The target is a DNA-binding transcriptional regulator, or possibly one domain of it.

Target sequence: MLLIPEKRLTLLLEAISSLKTADECAAFLEDACTIKEIQDMAQRLEVASLLSAKLSYQEISKETGASTATISRVNRCLTYGKGGYRLVLDRIKEQNNPPQH

Starting minibinder sequence: SARKAFIDRKEAQLKALLLQLAEGDSPELHRRFRAVLDQLAAHASPETRRIVQELHGDVAAADEPSDRWTYSYLAFGVVMRELKARQ

Modelled complex:
């Protein structure tokens, strides 16, 4: 991210953060990405979710069809990255189990 | 400080190498990246140095240029987060 020109990156991040619903997200992703890019991104997120749930590489490969290389890369990002997978997965978990008010 | 200036110079070198690698993968660029990163990692904890060496191994074992780039970027991030937290 820091390696993309800052103005171009800022515009992208503003666009993504402006999306309010799953339908809006799908519309943007379908315009901005190839089908393979969307499929790969979705698979990586599913892999991250299953790694967080402590499934083995073999179980994850069977569930997602992801290669060992993909699973290993996602695991390194989960462990040593900037916490993006964790942030999103935690927010999805909170949406499914909101705090009482 | 001289330490901050050293870290900033190596950070700039590593960012430039990561941009060059994104434009065209090469063994020579990876060798230079490892050398500069190892100079910074010498100022980090033993555990961070071990993580960097693990990620260097992942770069060497990876078949896809995009995976090699990701592992290099992760190694850069681990070192920089530690060195900047100490400032």
């Amino acid at each position: 991210m820091l390696l993309i020109p800052e103005k171009r990156l800022t515009l992208l991040l503003e666009a993504i953060s402006s999306l309010k619903t799953a339908d809006e997200c799908a519309a943007f992703l379908e315009d901005a990405c190839t089908i393979k890019e969307i499929q790969d991104m979705a698979q990586r997120l599913e892999v991250a979710s299953l790694l967080s749930a402590k499934l083995s590489y073999q179980e994850i490969s069977k569930e997602t069809g992801a290669s060992t290389a993909t699973i290993s890369r996602v695991n390194r990002c989960l462990t040593y990255g900037k916490g993006g997978y964790r942030l999103v997965l935690d927010r999805i978990k909170e949406q499914n189990n909101p705090p009482q008010h | 400080s001289a330490r901050k200036a050293f870290i900033d110079r190596k950070e700039a070198q590593l960012k430039a190498l990561l941009l060059q690698l994104a434009e065209g993968d090469s063994p020579e660029l990876h060798r230079r990246f490892r050398a500069v990163l190892d100079q910074l990692a010498a100022h980090a904890s033993p555990e961070t140095r071990r993580i960097v060496q693990e990620l260097h191994g992942d770069v060497a074992a990876a078949d896809e240029p995009s995976d090699r780039w990701t592992y290099s970027y992760l190694a850069f991030g681990v070192v920089m987060r530690e060195l900047k937290a100490r400032q």

All structures and outcomes here come from computation, not from experiment.

The first candidate carries S66G+L74F, and the predicted outcome for engagement of the target is a large loss. In the starting binder, L74 on helix 4 rests against target R76 and C77, while S66 only grazes target R73. The variant cannot be placed reliably on the target. A rigid ring may not fit the leucine's space, though glycine could also loosen the helix. The starting design is retained.

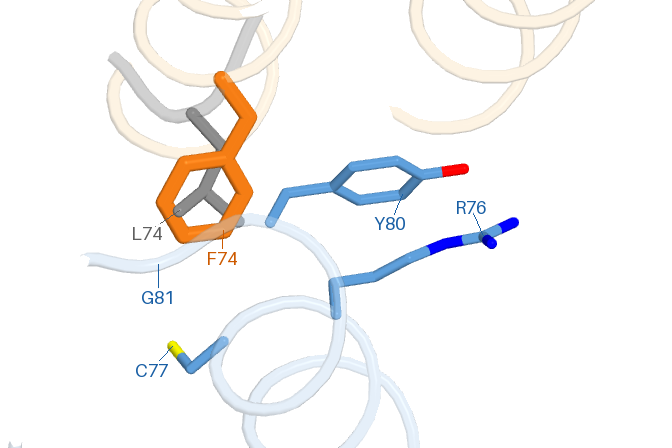
L74F beside target R76, C77 and Y80, with the old side chain gray, the new one orange and target residues blue. These views use one predicted model apiece and draw its polar contacts as dashes; the text follows the consensus of the predictions, so the two can differ.

For I51M+Y73F, the prediction amounts to a neutral change, and neither substitution is kept. On binder helix 3, methionine lies against target Y80 as isoleucine does. On helix 4, phenylalanine gives up the tyrosine's contact with target L3, while binder D58 and L74 gain packing against target R76 and Y80, respectively. The lost contact may be minor, or the gains may offset it.

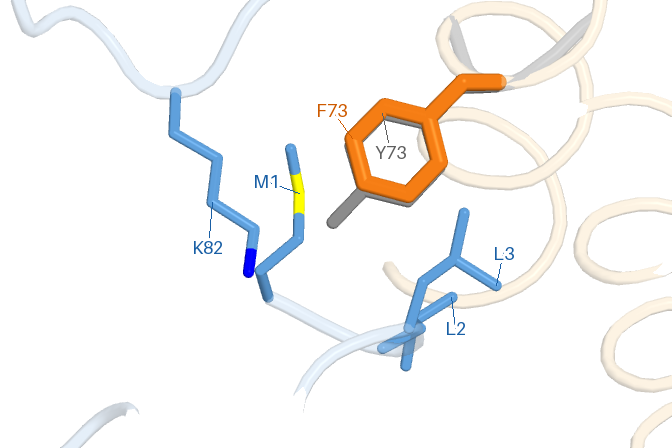
Y73F with target M1, L2, L3 and K82.

T70V is, by the calculation, a gain for binding. Both side chains at this helix 4 position lie against target R73. Valine has nearly the shape of threonine, with a methyl in place of the hydroxyl, so it probably better suits the hydrocarbon portion of the arginine. This candidate becomes the best design so far.

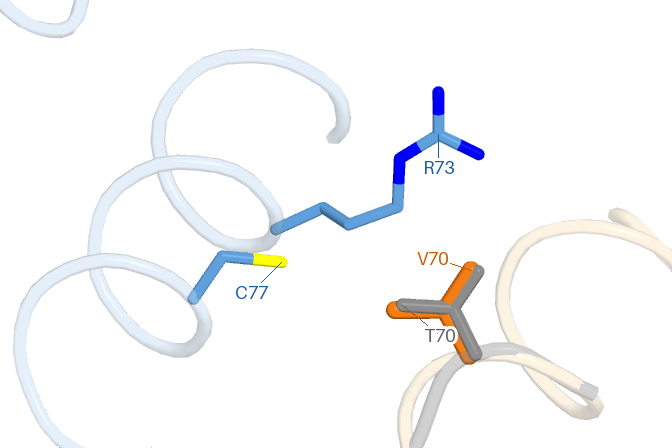
T70V with target R73 and C77.

The binder with K15A+L19M+D67S is predicted to outbind the best design so far, and all three substitutions are carried forward. On helix 4, serine replaces the aspartate's salt bridge to target R73 with a hydrogen bond, and binder E64, in the preceding loop, takes up a salt bridge to that arginine. On helix 1, position 15 exchanges packing on target M1 for a glancing contact with target L3, which position 19 continues to touch. Giving the arginine two polar partners may help, but the substitutions are not separated here.

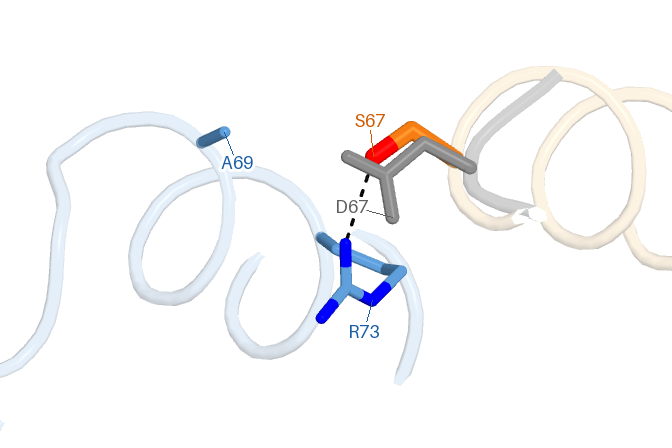
D67S with target A69 and R73.

The computed outcome of E11D+S67A for engagement of the target is a loss, so the pair is dropped. Alanine lacks the hydroxyl that bonds to target R73, and the shorter aspartate on helix 1 scarcely reaches target M1, against which the glutamate packs. Either change could be responsible.

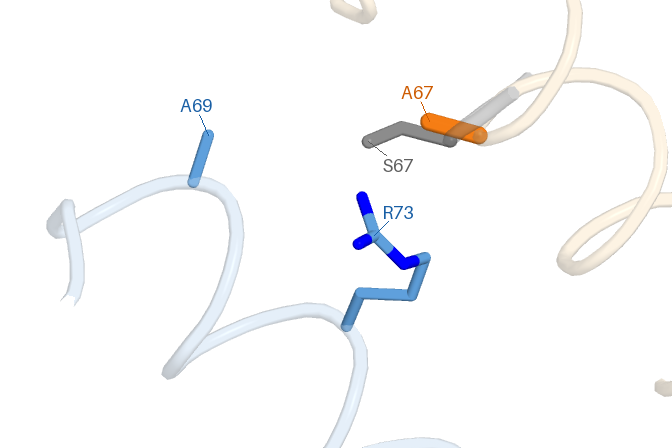
S67A with target A69 and R73.

For Y73P, the prediction is a large setback, and the tyrosine stays. Its contact with target L3 disappears, but that also happens with phenylalanine in a candidate that holds its ground. The likelier cause is the backbone: proline cannot donate a helical hydrogen bond and may distort binder helix 4, which supplies much of the interface.

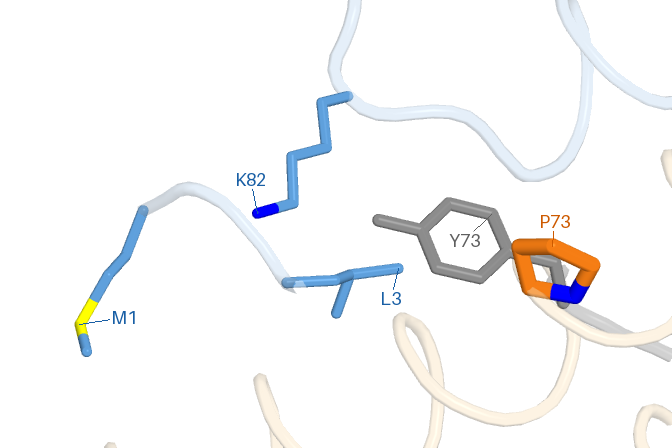
Y73P with target M1, L3 and K82.

I51W+E54W+S67Y is, as modelled, a large loss for binding and is discarded. Beforehand, binder I51 packs against target Y80, binder E54 forms a salt bridge with target R76 and a hydrogen bond with target Y80, and binder S67 bonds to target R73. Afterward, no dependable arrangement of the complex emerges. Three bulky aromatic side chains plausibly crowd the interface.

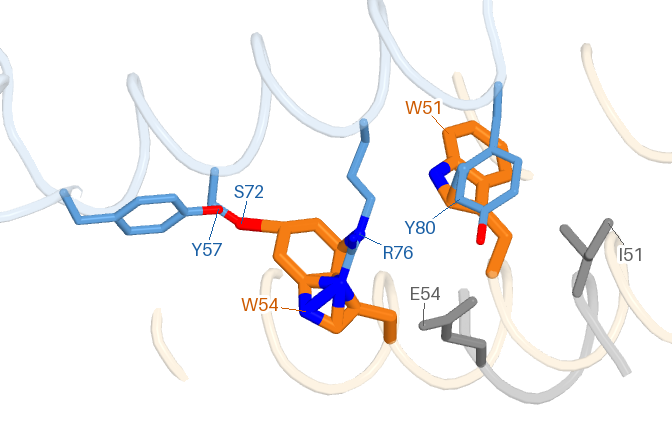
E54W and I51W with target Y57, S72, R76 and Y80.

The binder with Q13R roughly matches the best design so far in predicted binding. Neither glutamine nor arginine at this helix 1 position makes lasting contact with the target, which probably explains why the added charge matters little. The substitution is not kept.

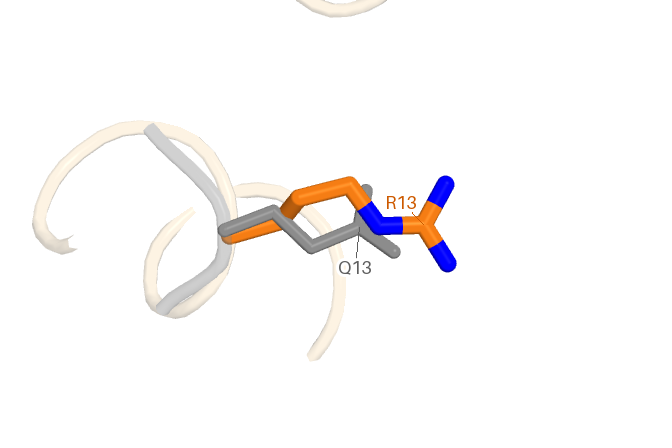
Q13R, with no target residue near enough to be drawn.

The predicted outcome of A2E+F76A is an improvement, and this candidate becomes the best design so far. Neither original residue has a persistent target contact, nor does the new glutamate on helix 1. Alanine on helix 4 brushes target M1, and binder L18 now packs against that methionine. Removing the ring may let the target's N terminus settle differently, but these small contact changes do not fully explain the gain.

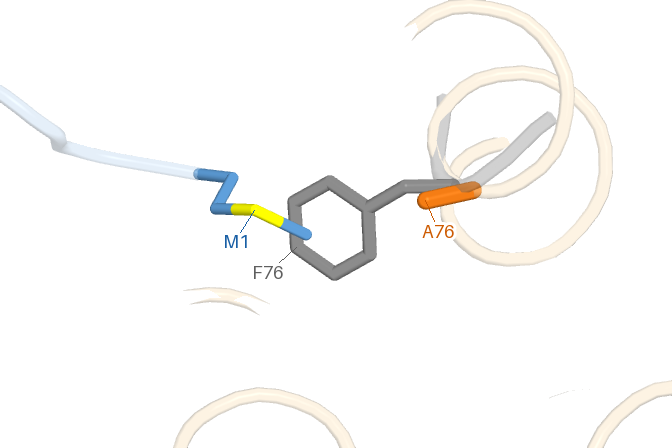
F76A with target M1.

For A15G+V70H+Y71M, the computed result is a severe setback, and none is retained. In the best design so far, binder A15 touches target M1 and binder V70 touches target R73. Binder Y71, on helix 4, lies against target R73 and R76 and hydrogen-bonds to the backbone of the former. The variant has no trustworthy docked structure, so disruption around the arginines is only a reasonable guess.

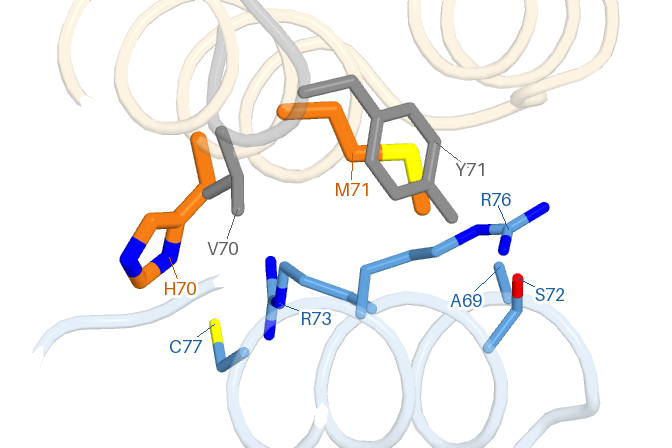
Y71M and V70H with target A69, S72, R73, R76 and C77.

E54T appears to make little difference to predicted binding and is not adopted. The glutamate on helix 3 packs against target R76 and Y80, with a salt bridge to one and a hydrogen bond to the other, whereas threonine merely grazes the arginine. Such polar contacts may earn little more than the cost of shedding water, and binder D58 offers the arginine another acidic partner.

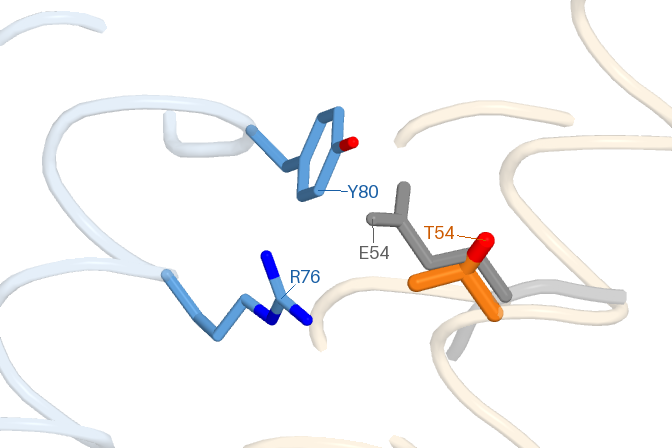
E54T with target R76 and Y80.

The binder with L55Y is predicted to fall far short of the best design so far, so leucine stays. This helix 3 residue sits against target Y80, and with tyrosine in its place the complex has no well-defined arrangement. The space probably cannot accept a longer, stiffer side chain with a polar tip.

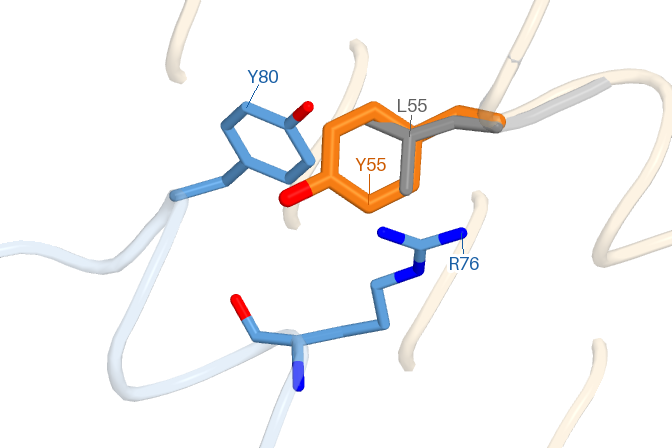
L55Y laid onto the earlier design's pose, with target R76 and Y80.

The modelled outcome of L18M+E64Y+L74M for engagement of the target is a large loss, and the set is dropped. Both methionines preserve the leucines' contacts, and the one at position 18 also reaches target L3. Binder S67 and Y73 gain contacts too. Tyrosine in the loop, however, trades the salt bridge to target R73 for packing on target A69. That trade or the methionines' flexibility may be the cost; more contacts need not mean a better design.

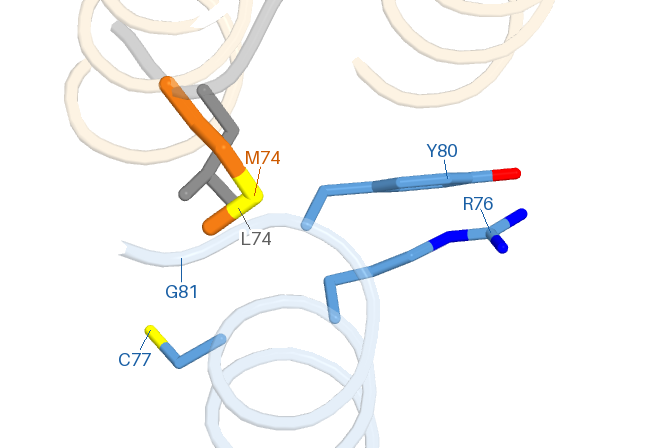
L74M with target R76, C77, Y80 and G81.

For E54K+S67Q, the prediction is a major setback, and neither is kept. Lysine puts a positive charge beside target R76. Glutamine touches target A69 instead of bonding to target R73, which also loses its salt bridge with binder E64, though it gains a hydrogen bond from binder S66. Since threonine is tolerated at position 54, repulsion or the rearrangement around target R73 is a likelier cause than loss of the position 54 salt bridge.

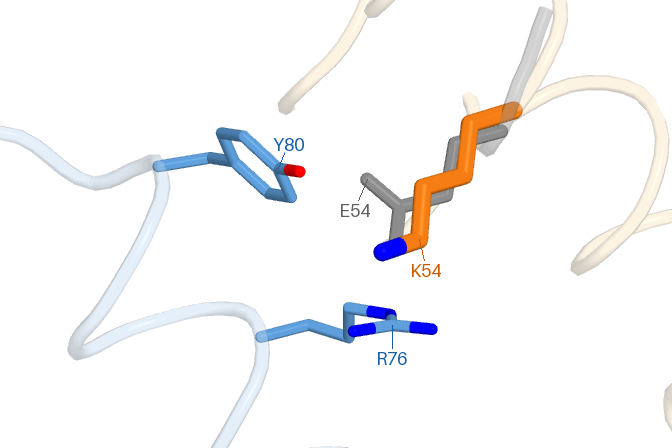
E54K with target R76 and Y80.

A15S+Y71I+R81K is, by computation, a large loss for binding and is set aside. Isoleucine keeps none of the tyrosine's hold on target R73 and R76. Lysine, late in helix 4, loses the arginine's hydrogen bond to the backbone of target Y80, and serine only skims target M1 and L3. Binder L18 also releases target M1, and binder E64 and S67 lose their bonds to target R73. The damage is widespread and cannot be assigned to one substitution.

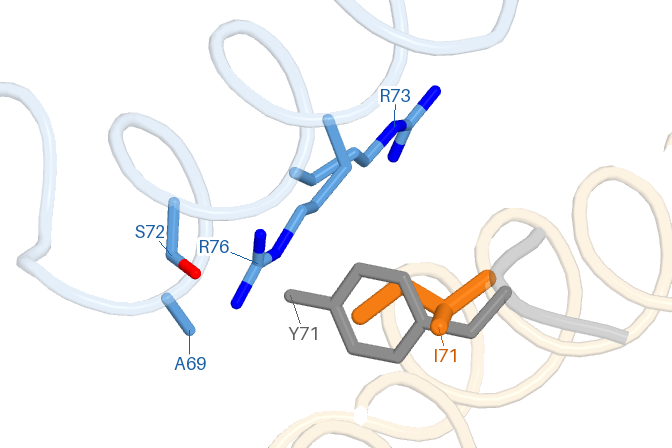
Y71I with target A69, S72, R73 and R76.

The binder with S67D is expected to underperform the best design so far, and serine remains. Restoring the original aspartate turns the hydrogen bond to target R73 back into a salt bridge, but binder E64 loses its own bridge, and binder A15 and L18 come away from target M1. This single reversal isolates the preference for serine. The two acids may compete for one arginine, whereas serine can share it.

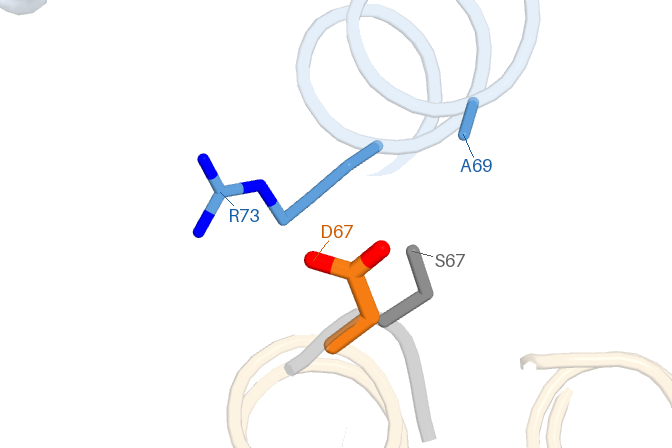
S67D with target A69 and R73.

The predicted outcome of L74E is a large loss, and it is rejected. Leucine nestles among target R76, C77 and Y80, while the glutamate variant yields no reliable bound structure. Despite the nearby arginine, the site probably needs nonpolar packing and penalizes a buried charge.

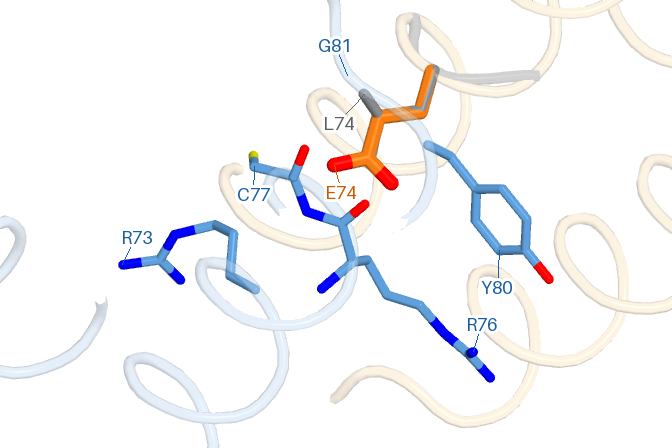
L74E laid onto the earlier design's pose, with target R73, R76, C77 and Y80.

The best design overall carries A2E+K15A+L19M+D67S+T70V+F76A. It is predicted to engage the target far better than the starting design, and its interface is modelled with confidence.

Final sequence: SERKAFIDRKEAQLAALLMQLAEGDSPELHRRFRAVLDQLAAHASPETRRIVQELHGDVAAADEPSSRWVYSYLAAGVVMRELKARQ

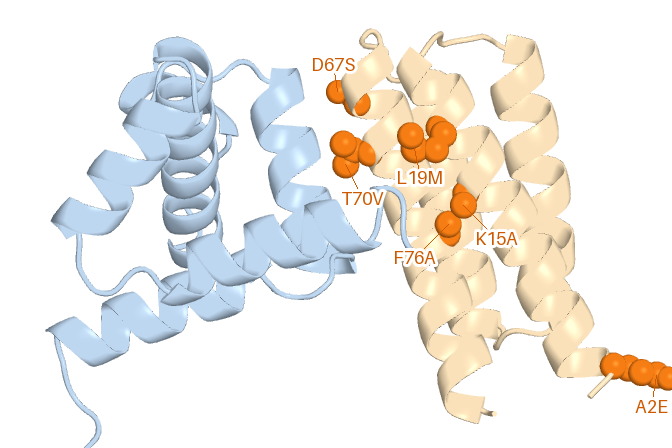
The final complex, with the target pale blue, the binder pale orange and side chains that differ from the start as orange spheres.

The predictions favor a binder that meets target R76, C77 and Y80 with moderately sized aliphatic side chains. Binder L55 and L74 have the clearest support, with I51 and V78 packing alongside. Binder Y71 and R81 bond to the target backbone and seem worth preserving, although they are only changed in combinations. Binder A15, L18, M19, W69 and Y73 provide a largely nonpolar surface for target M1 and L3, with a small alanine nearby at position 76.

Around target R73, the favored binder residues are a nonpolar valine at 70, a small, neutral hydrogen-bonding serine at 67 and probably an acid at 64. Binder E54 and D58 complement target R76, though threonine serves about as well at 54. The predictions argue against tyrosine at 55, an acid at 67 or 74 and proline within helix 4, and, less certainly, against positive charge facing target R76 or added aromatic bulk in the closely packed parts of the interface.